# Side-chain replacements in a nanobody against a Helicobacter DUF2147 protein

Target, a DUF2147 domain-containing protein from Helicobacter: MRFILFCLFLCIGFTKDISGYYLLPKNEKGIESIVRIFKHDQKYYAYGFASKDGKSAGLDIKNPDATLRNREVRGILFVWDLENQENSNKFFNGRIYNYADGKTYYLKGESIDDMLIFKASVDSKGLFGKTLKWKKMTDEEMRDFIDKDVYFDDVQLQLDKKRK

Starting nanobody: QVQLQESGGGLVQAGGSLRLSCAASGSTSRIVTMGWYRQAPGKQRELLASILGDGYTIYADSVKDRFTISRDNAKNTVYLQINSLKPEDTAVYYCNSLVRVRPLANKDYWGQGTQVTVSS

Predicted complex (target, then binder):
């Protein structure tokens, strides 16, 4: 009986780690947000903390939870539970909160070069939604913004609350 | 209210290495980042490396292949390993800490600096 070299079927590519800082395109208020993606317990999360020109996004006034409406948009954990499809550049099962309308959408997408191409949708299959393009920032580009980042435990606290 | 103390500077020959240390004390519970800067005579202070509370690191392009920032969480201490030193690396090296002082406000704290001198 010939020995089957099963190890060759386990030589698979590793998932690209998308953790880092990203620049979002201008929104309807003219704000180019700077956001951070980080990995926690095999899933990806994101928060925004600055804008390219220093303009503030203001308060979270559209939030469906009235107790959150006086918080700053800065530092909100607005992407959570995004999973990577193993051995791929594809991502799925995420959620994204949009402070501009107070709504939470389903999030999926893919990483291509220095871009994250996301689809944010009302349906879990991604049929009715919008495409978002996030550009990864280099460390050099981030040097002028790192002093505007937030205390990470404040972000962690929001992550812990989503366990409910 | 944060105090920063650098150590580990000195005179070293080109091609050599040093390990700089920065111990933080005082009100250190809300440190956002710690980092290293340097300033040569007649030059502006420049950022070399930063480390975030969860360990994410950022480097200046000019030093990314030679310098390594790291942290000991238990001691509130950051290190800068500086390798393959060149005479142009001669400067005063400063530790910096960014600390959240109110929910929406950060404040920078600086050490007194440690001299690094690289001879030919």
């Amino acid at each position: 009986m010939r020995f089957i070299l099963f190890c060759l079927f386990l030589c698979i590519g590793f998932t690209k780690d998308i953790s880092g800082y990203y620049l979002l395109p201008k929104n309807e208020k003219g704000i180019e947000s700077i956001v951070r993606i980080f990995k926690h317990d095999q899933k990806y999360y994101a928060y925004g903390f600055a804008s390219k020109d220093g303009k503030s996004a203001g308060l979270d006034i559209k939030n469906p939870d009235a107790t959150l409406r006086n918080r700053e948009v800065r530092g909100i954990l607005f992407v959570w539970d995004l999973e990577n499809q193993e051995n791929s550049n594809k991502f799925f099962n995420g959620r994204i909160y949009n402070y501009a309308d107070g709504k939470t959408y389903y999030l999926k997408g893919e990483s291509i070069d220095d871009m994250l191409i996301f689809k944010a949708s009302v349906d879990s299959k991604g049929l009715f939604g919008k495409t978002l393009k996030w550009k990864k920032m280099t460390d050099e580009e981030m040097r002028d913004f790192i002093d505007k980042d937030v205390y990470f435990d404040d972000v962690q606290l929001q992550l812990d609350k989503k366990r409910k | 209210q944060v105090q920063l103390q650098e150590s580990g500077g000195g005179l070293v020959q080109a091609g050599g290495s040093l390990r700089l240390s920065c111990a933080a004390s005082g009100s250190t519970s809300r440190i956002v980042t710690m980092g290293w800067y340097r300033q040569a005579p007649g030059k502006q202070r420049e950022l070399l490396a930063s480390i975030l509370g969860d360990g994410y690191t950022i480097y200046a392009d000019s030093v990314k292949d030679r310098f390594t920032i790291s942290r000991d969480n238990a001691k509130n201490t950051v290190y800068l390993q500086i390798n393959s030193l060149k005479p142009e690396d001669t400067a005063v090296y400063y530790c910096n800490s960014l600390v959240r002082v109110r929910p929406l406000a950060n404040k920078d704290y600086w050490g007194q600096g440690t001299q690094v001198t690289v001879s030919s």

The site on the target combined strand residues, including Gly20, Tyr21 and Arg36, with an acid-rich stretch of helix and loop running from Asp139 to Asp154. A separate loop around Glu72 lay beside the nanobody's CDR3. Residues are numbered sequentially along each chain, not by an antibody scheme.

All structures and outcomes here were computed, and none came from a binding measurement. Each round made a replacement in the current lead, meaning the best design up to that point, and was judged against it.

## Round 1: Asn106→Phe

Asn106, in CDR3, formed hydrogen bonds to the backbone of target Asp147 and Asp149. Replacing it with phenylalanine was predicted to weaken binding, and asparagine stayed. The variant could not be placed reliably on the target, so its contacts were unknown. A phenyl ring cannot reproduce an amide's hydrogen bonds, which probably explained the loss.

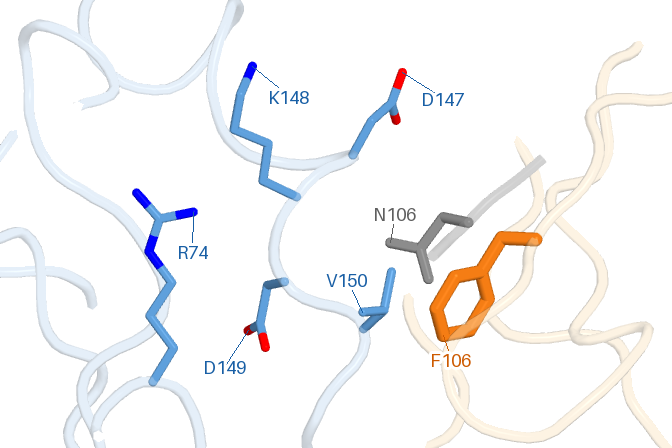
Asn106→Phe, with the old side chain in gray, the new one in orange and target Arg74, Asp147, Lys148, Asp149 and Val150 in blue. In every panel, a dashed line is a polar contact in that particular model; the text counts only contacts that most of the models share.

## Round 2: Pro103→Arg

Pro103, also in CDR3, only grazed target Arg74. With arginine here, predicted affinity was higher, and the variant became the current lead. Arg103 made equally marginal contact with Arg74, so the contacts did not explain the gain.

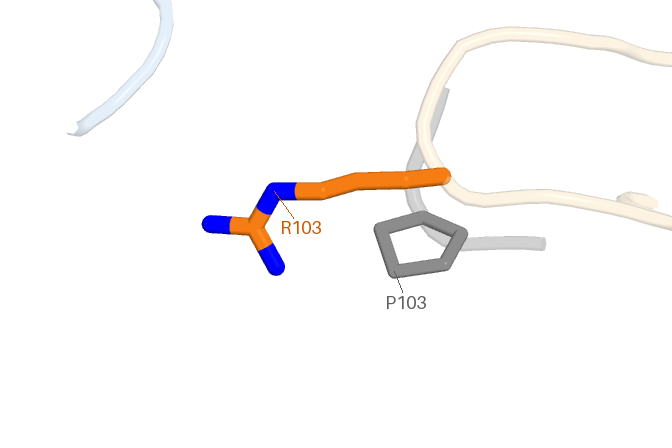
Pro103→Arg, with no target residue near enough to be drawn.

## Round 3: Tyr56→His

Tyr56, in CDR2, lay against target Gly20, Tyr21 and Arg36. Histidine brought a large predicted loss and was discarded. No dependable model of the complex emerged. The smaller, more polar ring may have been unable to cover the strand surface as tyrosine did.

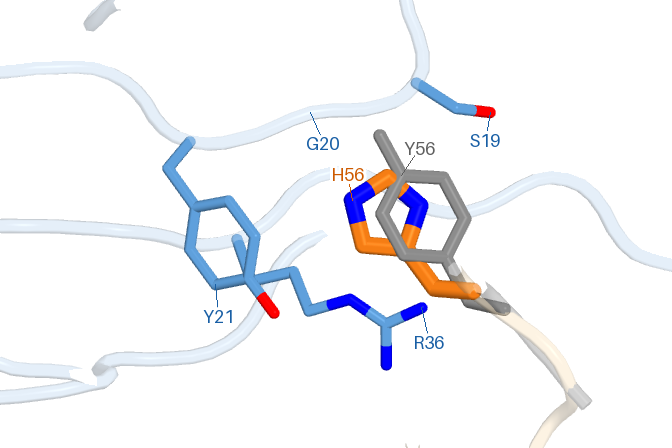
Tyr56→His beside target Ser19, Gly20, Tyr21 and Arg36.

## Round 4: Tyr56→Met

The same tyrosine, resting on target Gly20, Tyr21 and Arg36, was next exchanged for methionine. This variant was expected to be a much weaker binder and was dropped. Its placement was uncertain, but the result suggested that a flexible hydrophobic chain was no substitute for a broad, flat ring.

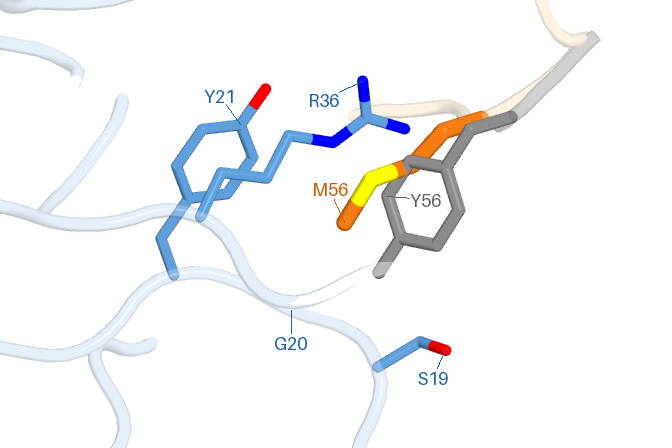
Tyr56→Met with target Ser19, Gly20, Tyr21 and Arg36.

## Round 5: Asp54→Asn

Asp54, in CDR2, formed a salt bridge with target Arg36 and touched Phe152. Asparagine was predicted to weaken binding greatly, so aspartate remained. The variant had no trustworthy bound arrangement. Because asparagine preserves the size of aspartate while removing its charge, the pairing with Arg36 was probably what mattered.

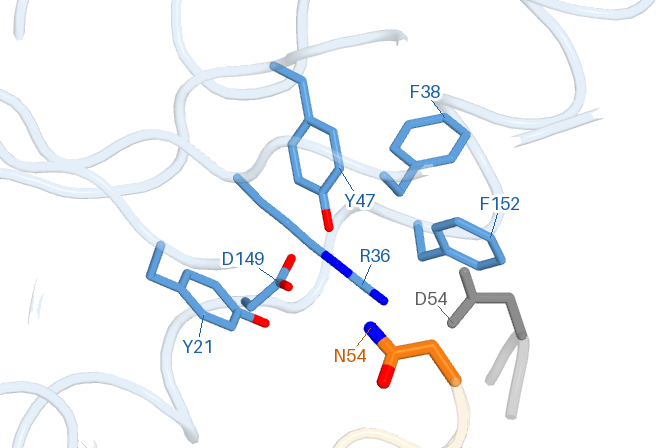
Asp54→Asn among target residues including Tyr21, Arg36 and Phe152.

## Round 6: Tyr56→Asp

Aspartate took the place of the nanobody ring that covered target Gly20, Tyr21 and Arg36. Predicted affinity was far lower, and the current lead was unchanged. The new contacts could not be established. Any attraction to Arg36 apparently failed to make up for the lost ring, consistent with the histidine and methionine results.

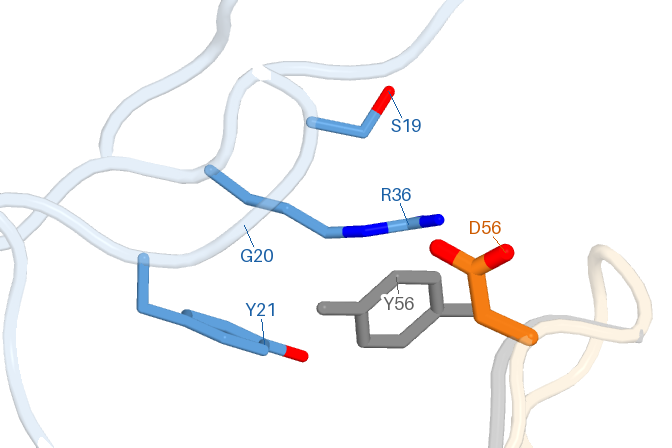
Tyr56→Asp laid onto the earlier design's pose, with target Ser19, Gly20, Tyr21 and Arg36.

## Round 7: Leu98→Asn

Leu98, in CDR3, sat against target Asp147. Asparagine was predicted to strengthen binding and was carried forward alongside Arg103. Asn98 touched the same aspartate. A small polar amide was plausibly a better neighbor for a carboxylate than leucine, which can displace water without offering a hydrogen bond in return.

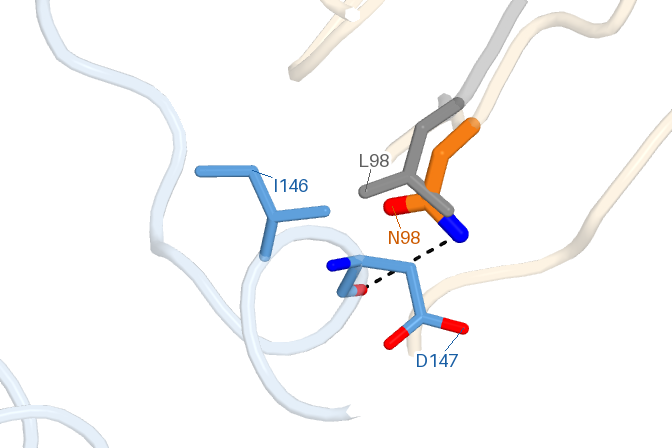
Leu98→Asn next to target Ile146 and Asp147.

## Round 8: Leu52→Tyr

Leu52, in CDR2, contacted target Arg36 and Ile146, linking the strand and helical parts of the site. Tyrosine was predicted to be very harmful and was not adopted. The modelled complex was too uncertain to interpret, although a long, rigid ring may have fitted poorly in the space leucine occupied.

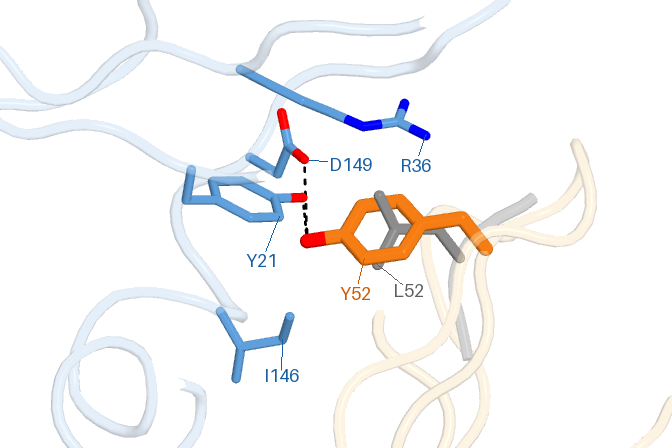
Leu52→Tyr with target Tyr21, Arg36, Ile146 and Asp149.

## Round 9: Arg100→Gln

Arg100, in CDR3, leaned on target Tyr151 and formed a salt bridge with Asp154. Glutamine produced a large predicted gain and joined Asn98 and Arg103 in the current lead.

Gln100 lay against target Val150 and Tyr151 and hydrogen-bonded to the Tyr151 backbone. Nanobody Arg30 took over the salt bridge to Asp154, while Arg103 gained contact with target Glu72 and a hydrogen bond from its own backbone to target Arg74. The shorter, neutral side chain probably let CDR3 settle more closely. Giving up a salt bridge may cost little when a neighbor can supply it.

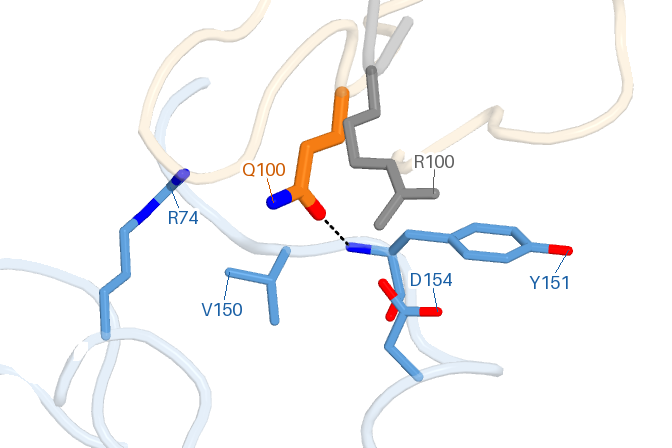
Arg100→Gln with target Arg74, Val150, Tyr151 and Asp154.

## Round 10: Arg103→Pro

By now Arg103 hydrogen-bonded to the backbone of target Asn70, touched Glu72 and bonded to Arg74 through its own backbone. Restoring proline left predicted affinity about the same, and arginine was retained. Pro103 kept only the backbone bond to Arg74. The arginine side chain thus seemed dispensable in this setting despite its benefit in round 2, suggesting that its value depended on the rest of the loop.

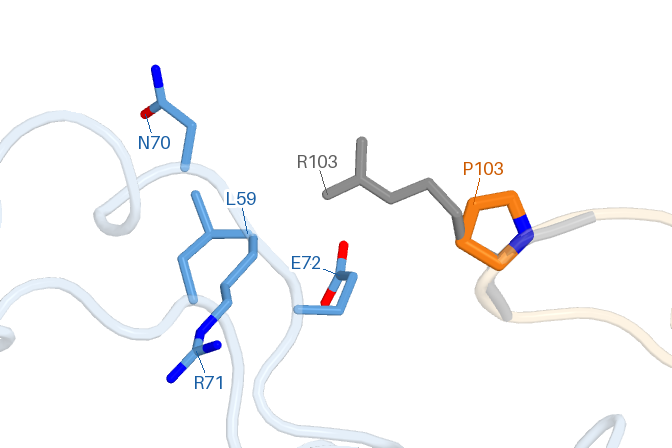
Arg103→Pro near target Leu59, Asn70, Arg71 and Glu72.

## Round 11: Leu52→Tyr

Leu52 still contacted target Arg36 and Ile146 when tyrosine was tried in the design carrying Gln100. The result was a predicted loss, so leucine stayed. Tyr52 met target Tyr21 and Asp149 instead. Nanobody Leu47 gained contact with target Ile146, but nanobody Tyr56 lost its hold on target Ser19 and Arg36. The extra bulk probably disturbed the neighboring tyrosine, in keeping with the poor fit inferred in round 8.

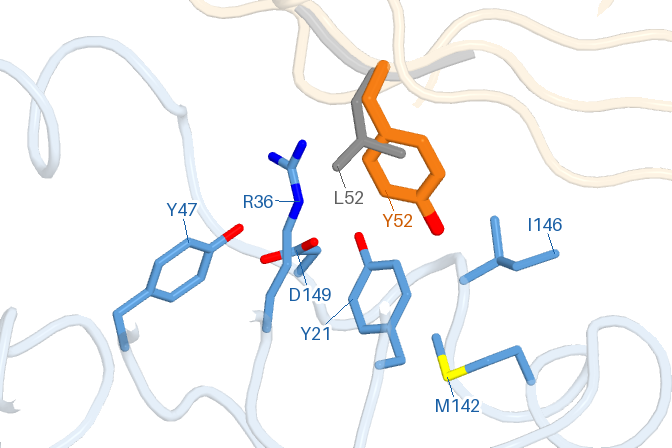
Leu52→Tyr among target Tyr21, Arg36, Tyr47, Met142, Ile146 and Asp149.

## Round 12: Gln100→Val

Gln100 touched target Val150 and Tyr151 and hydrogen-bonded to the latter's backbone. The valine variant was expected to be a weaker binder and was set aside. Val100 scarcely reached Tyr151. Nanobody Arg103 also lost its contacts with target Glu72 and Arg74, and nanobody Leu104 came away from Arg74. Removing arginine's charge and bulk was therefore unlikely to be the whole story of round 9: glutamine's reach and amide appeared to help seat the loop.

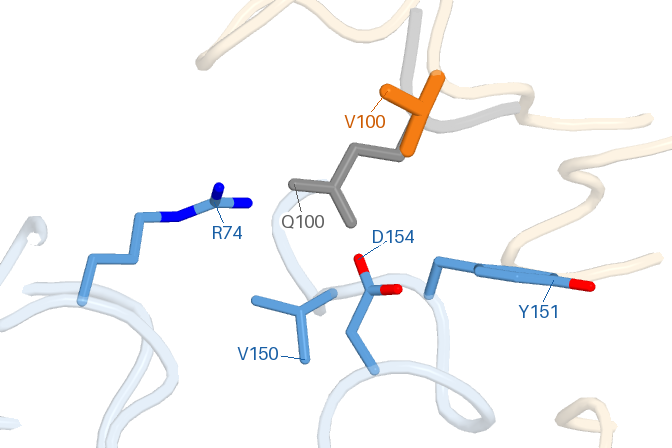
Gln100→Val with target Arg74, Val150, Tyr151 and Asp154.

## Round 13: Asn98→Lys

In the current lead, Asn98 both touched target Asp147 and hydrogen-bonded to its backbone. Lysine was predicted to weaken binding and was not kept. Lys98 remained against Asp147 but formed neither that bond nor a salt bridge.

Elsewhere, nanobody Gln100 lost contact with target Val150, and nanobody Asn106 lost a hydrogen bond to target Arg74. Nanobody Asp108 no longer sat close to the like-charged Asp147, but any relief was apparently insufficient. A compact amide seemed to suit this position better than either leucine or a long cation.

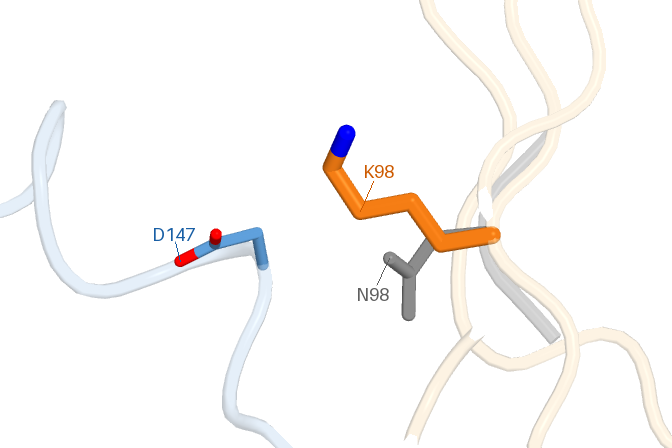
Asn98→Lys beside target Asp147.

## Round 14: Ile31→Leu

Ile31, in CDR1, made only glancing contact with target Tyr151. Leucine was predicted to be harmless but offered no advantage, so it was not carried forward. Leu31 was just as peripheral, which probably explained why moving the side-chain branch mattered so little.

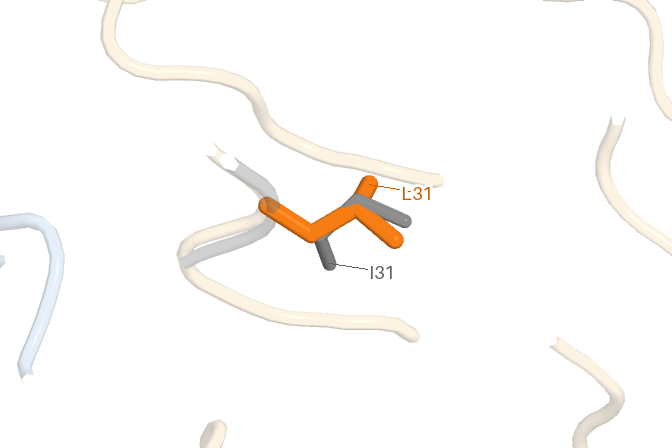
Ile31→Leu, with no target residue within drawing distance.

## Round 15: Tyr59→Ser

Tyr59, in CDR2, used its backbone to hydrogen-bond to target Asp139. Predicted affinity was essentially unchanged with serine, and tyrosine stayed. Ser59 preserved the bond. In contrast to Tyr56, this tyrosine seemed to contribute through its main chain, leaving the ring expendable.

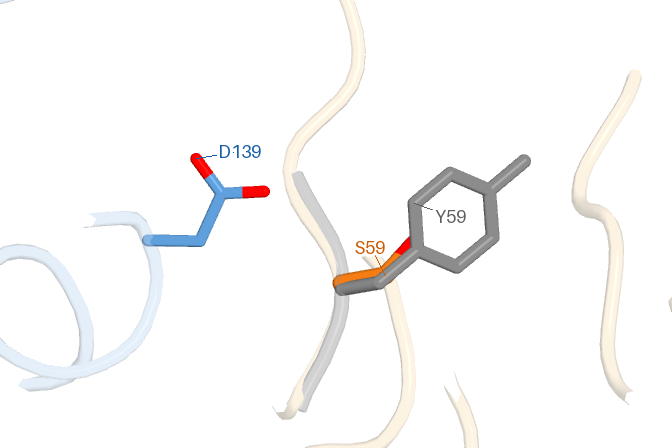
Tyr59→Ser beside target Asp139.

## Round 16: Ile31→Val

Nanobody Ile31, at the fringe of target Tyr151, was shortened to valine. Neither a gain nor a loss was predicted, and the current lead stood. Val31 still brushed Tyr151, although the backbone hydrogen bond from nanobody Ser29 to that residue disappeared. That bond may have contributed little.

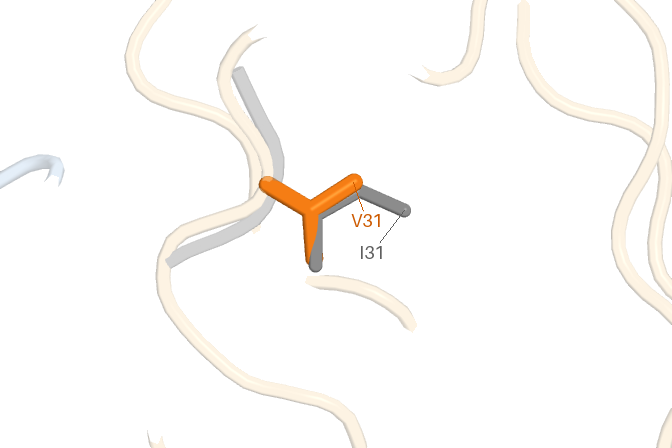
Ile31→Val, with no target residue close enough to appear.

## Round 17: Ser29→Thr

Ser29, in CDR1, hydrogen-bonded through its backbone to target Tyr151. The threonine variant was expected to bind about equally well, and serine was kept. Thr29 made the same bond, presumably because an added methyl group did not disturb the main chain.

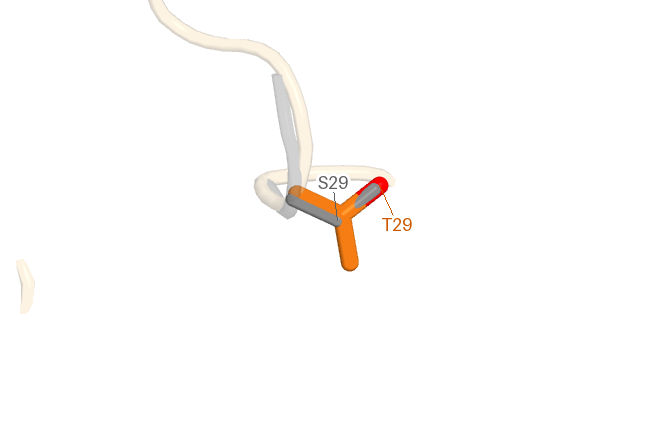
Ser29→Thr, with no target residue near enough to be shown.

## The resulting design and what the target favors

The best design overall was the one formed in round 9: QVQLQESGGGLVQAGGSLRLSCAASGSTSRIVTMGWYRQAPGKQRELLASILGDGYTIYADSVKDRFTISRDNAKNTVYLQINSLKPEDTAVYYCNSNVQVRRLANKDYWGQGTQVTVSS

It carried Leu98→Asn + Arg100→Gln + Pro103→Arg, all in CDR3. Its predicted affinity was far higher than that of the starting nanobody, and its interface was modelled with confidence.

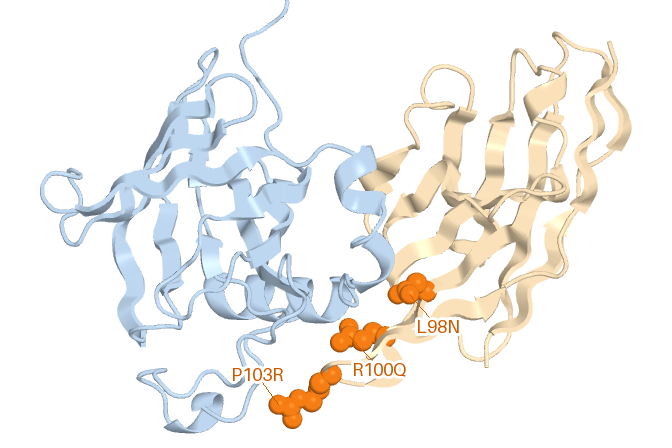
The whole final complex, with the target in pale blue, the nanobody in pale orange and the side chains that differ from the start as orange spheres.

On the strand side of the site, the predictions favored the original CDR2 residues: the broad ring of Tyr56 over target Gly20 and Tyr21, the negative charge of Asp54 opposite target Arg36, and the moderately sized, aliphatic Leu52 against target Arg36 and Ile146.

Along target Asp147 to Tyr151, they favored neutral amides able to hydrogen-bond to the backbone, supplied by nanobody Asn98, Gln100 and Asn106, with Arg30 pairing with target Asp154 nearby. Nanobody positions 29, 31 and 59 tolerated the replacements tried, as did position 103 once Asn98 and Gln100 were present.

The predictions argued against extra bulk at nanobody position 52, loss of charge at 54, smaller side chains at 56 and hydrophobic residues in place of the CDR3 amides. They also cautioned against choosing positive charge simply because the site is acidic: at positions 98 and 100, an amide that reached the target backbone was preferred to the longer, charged side chain.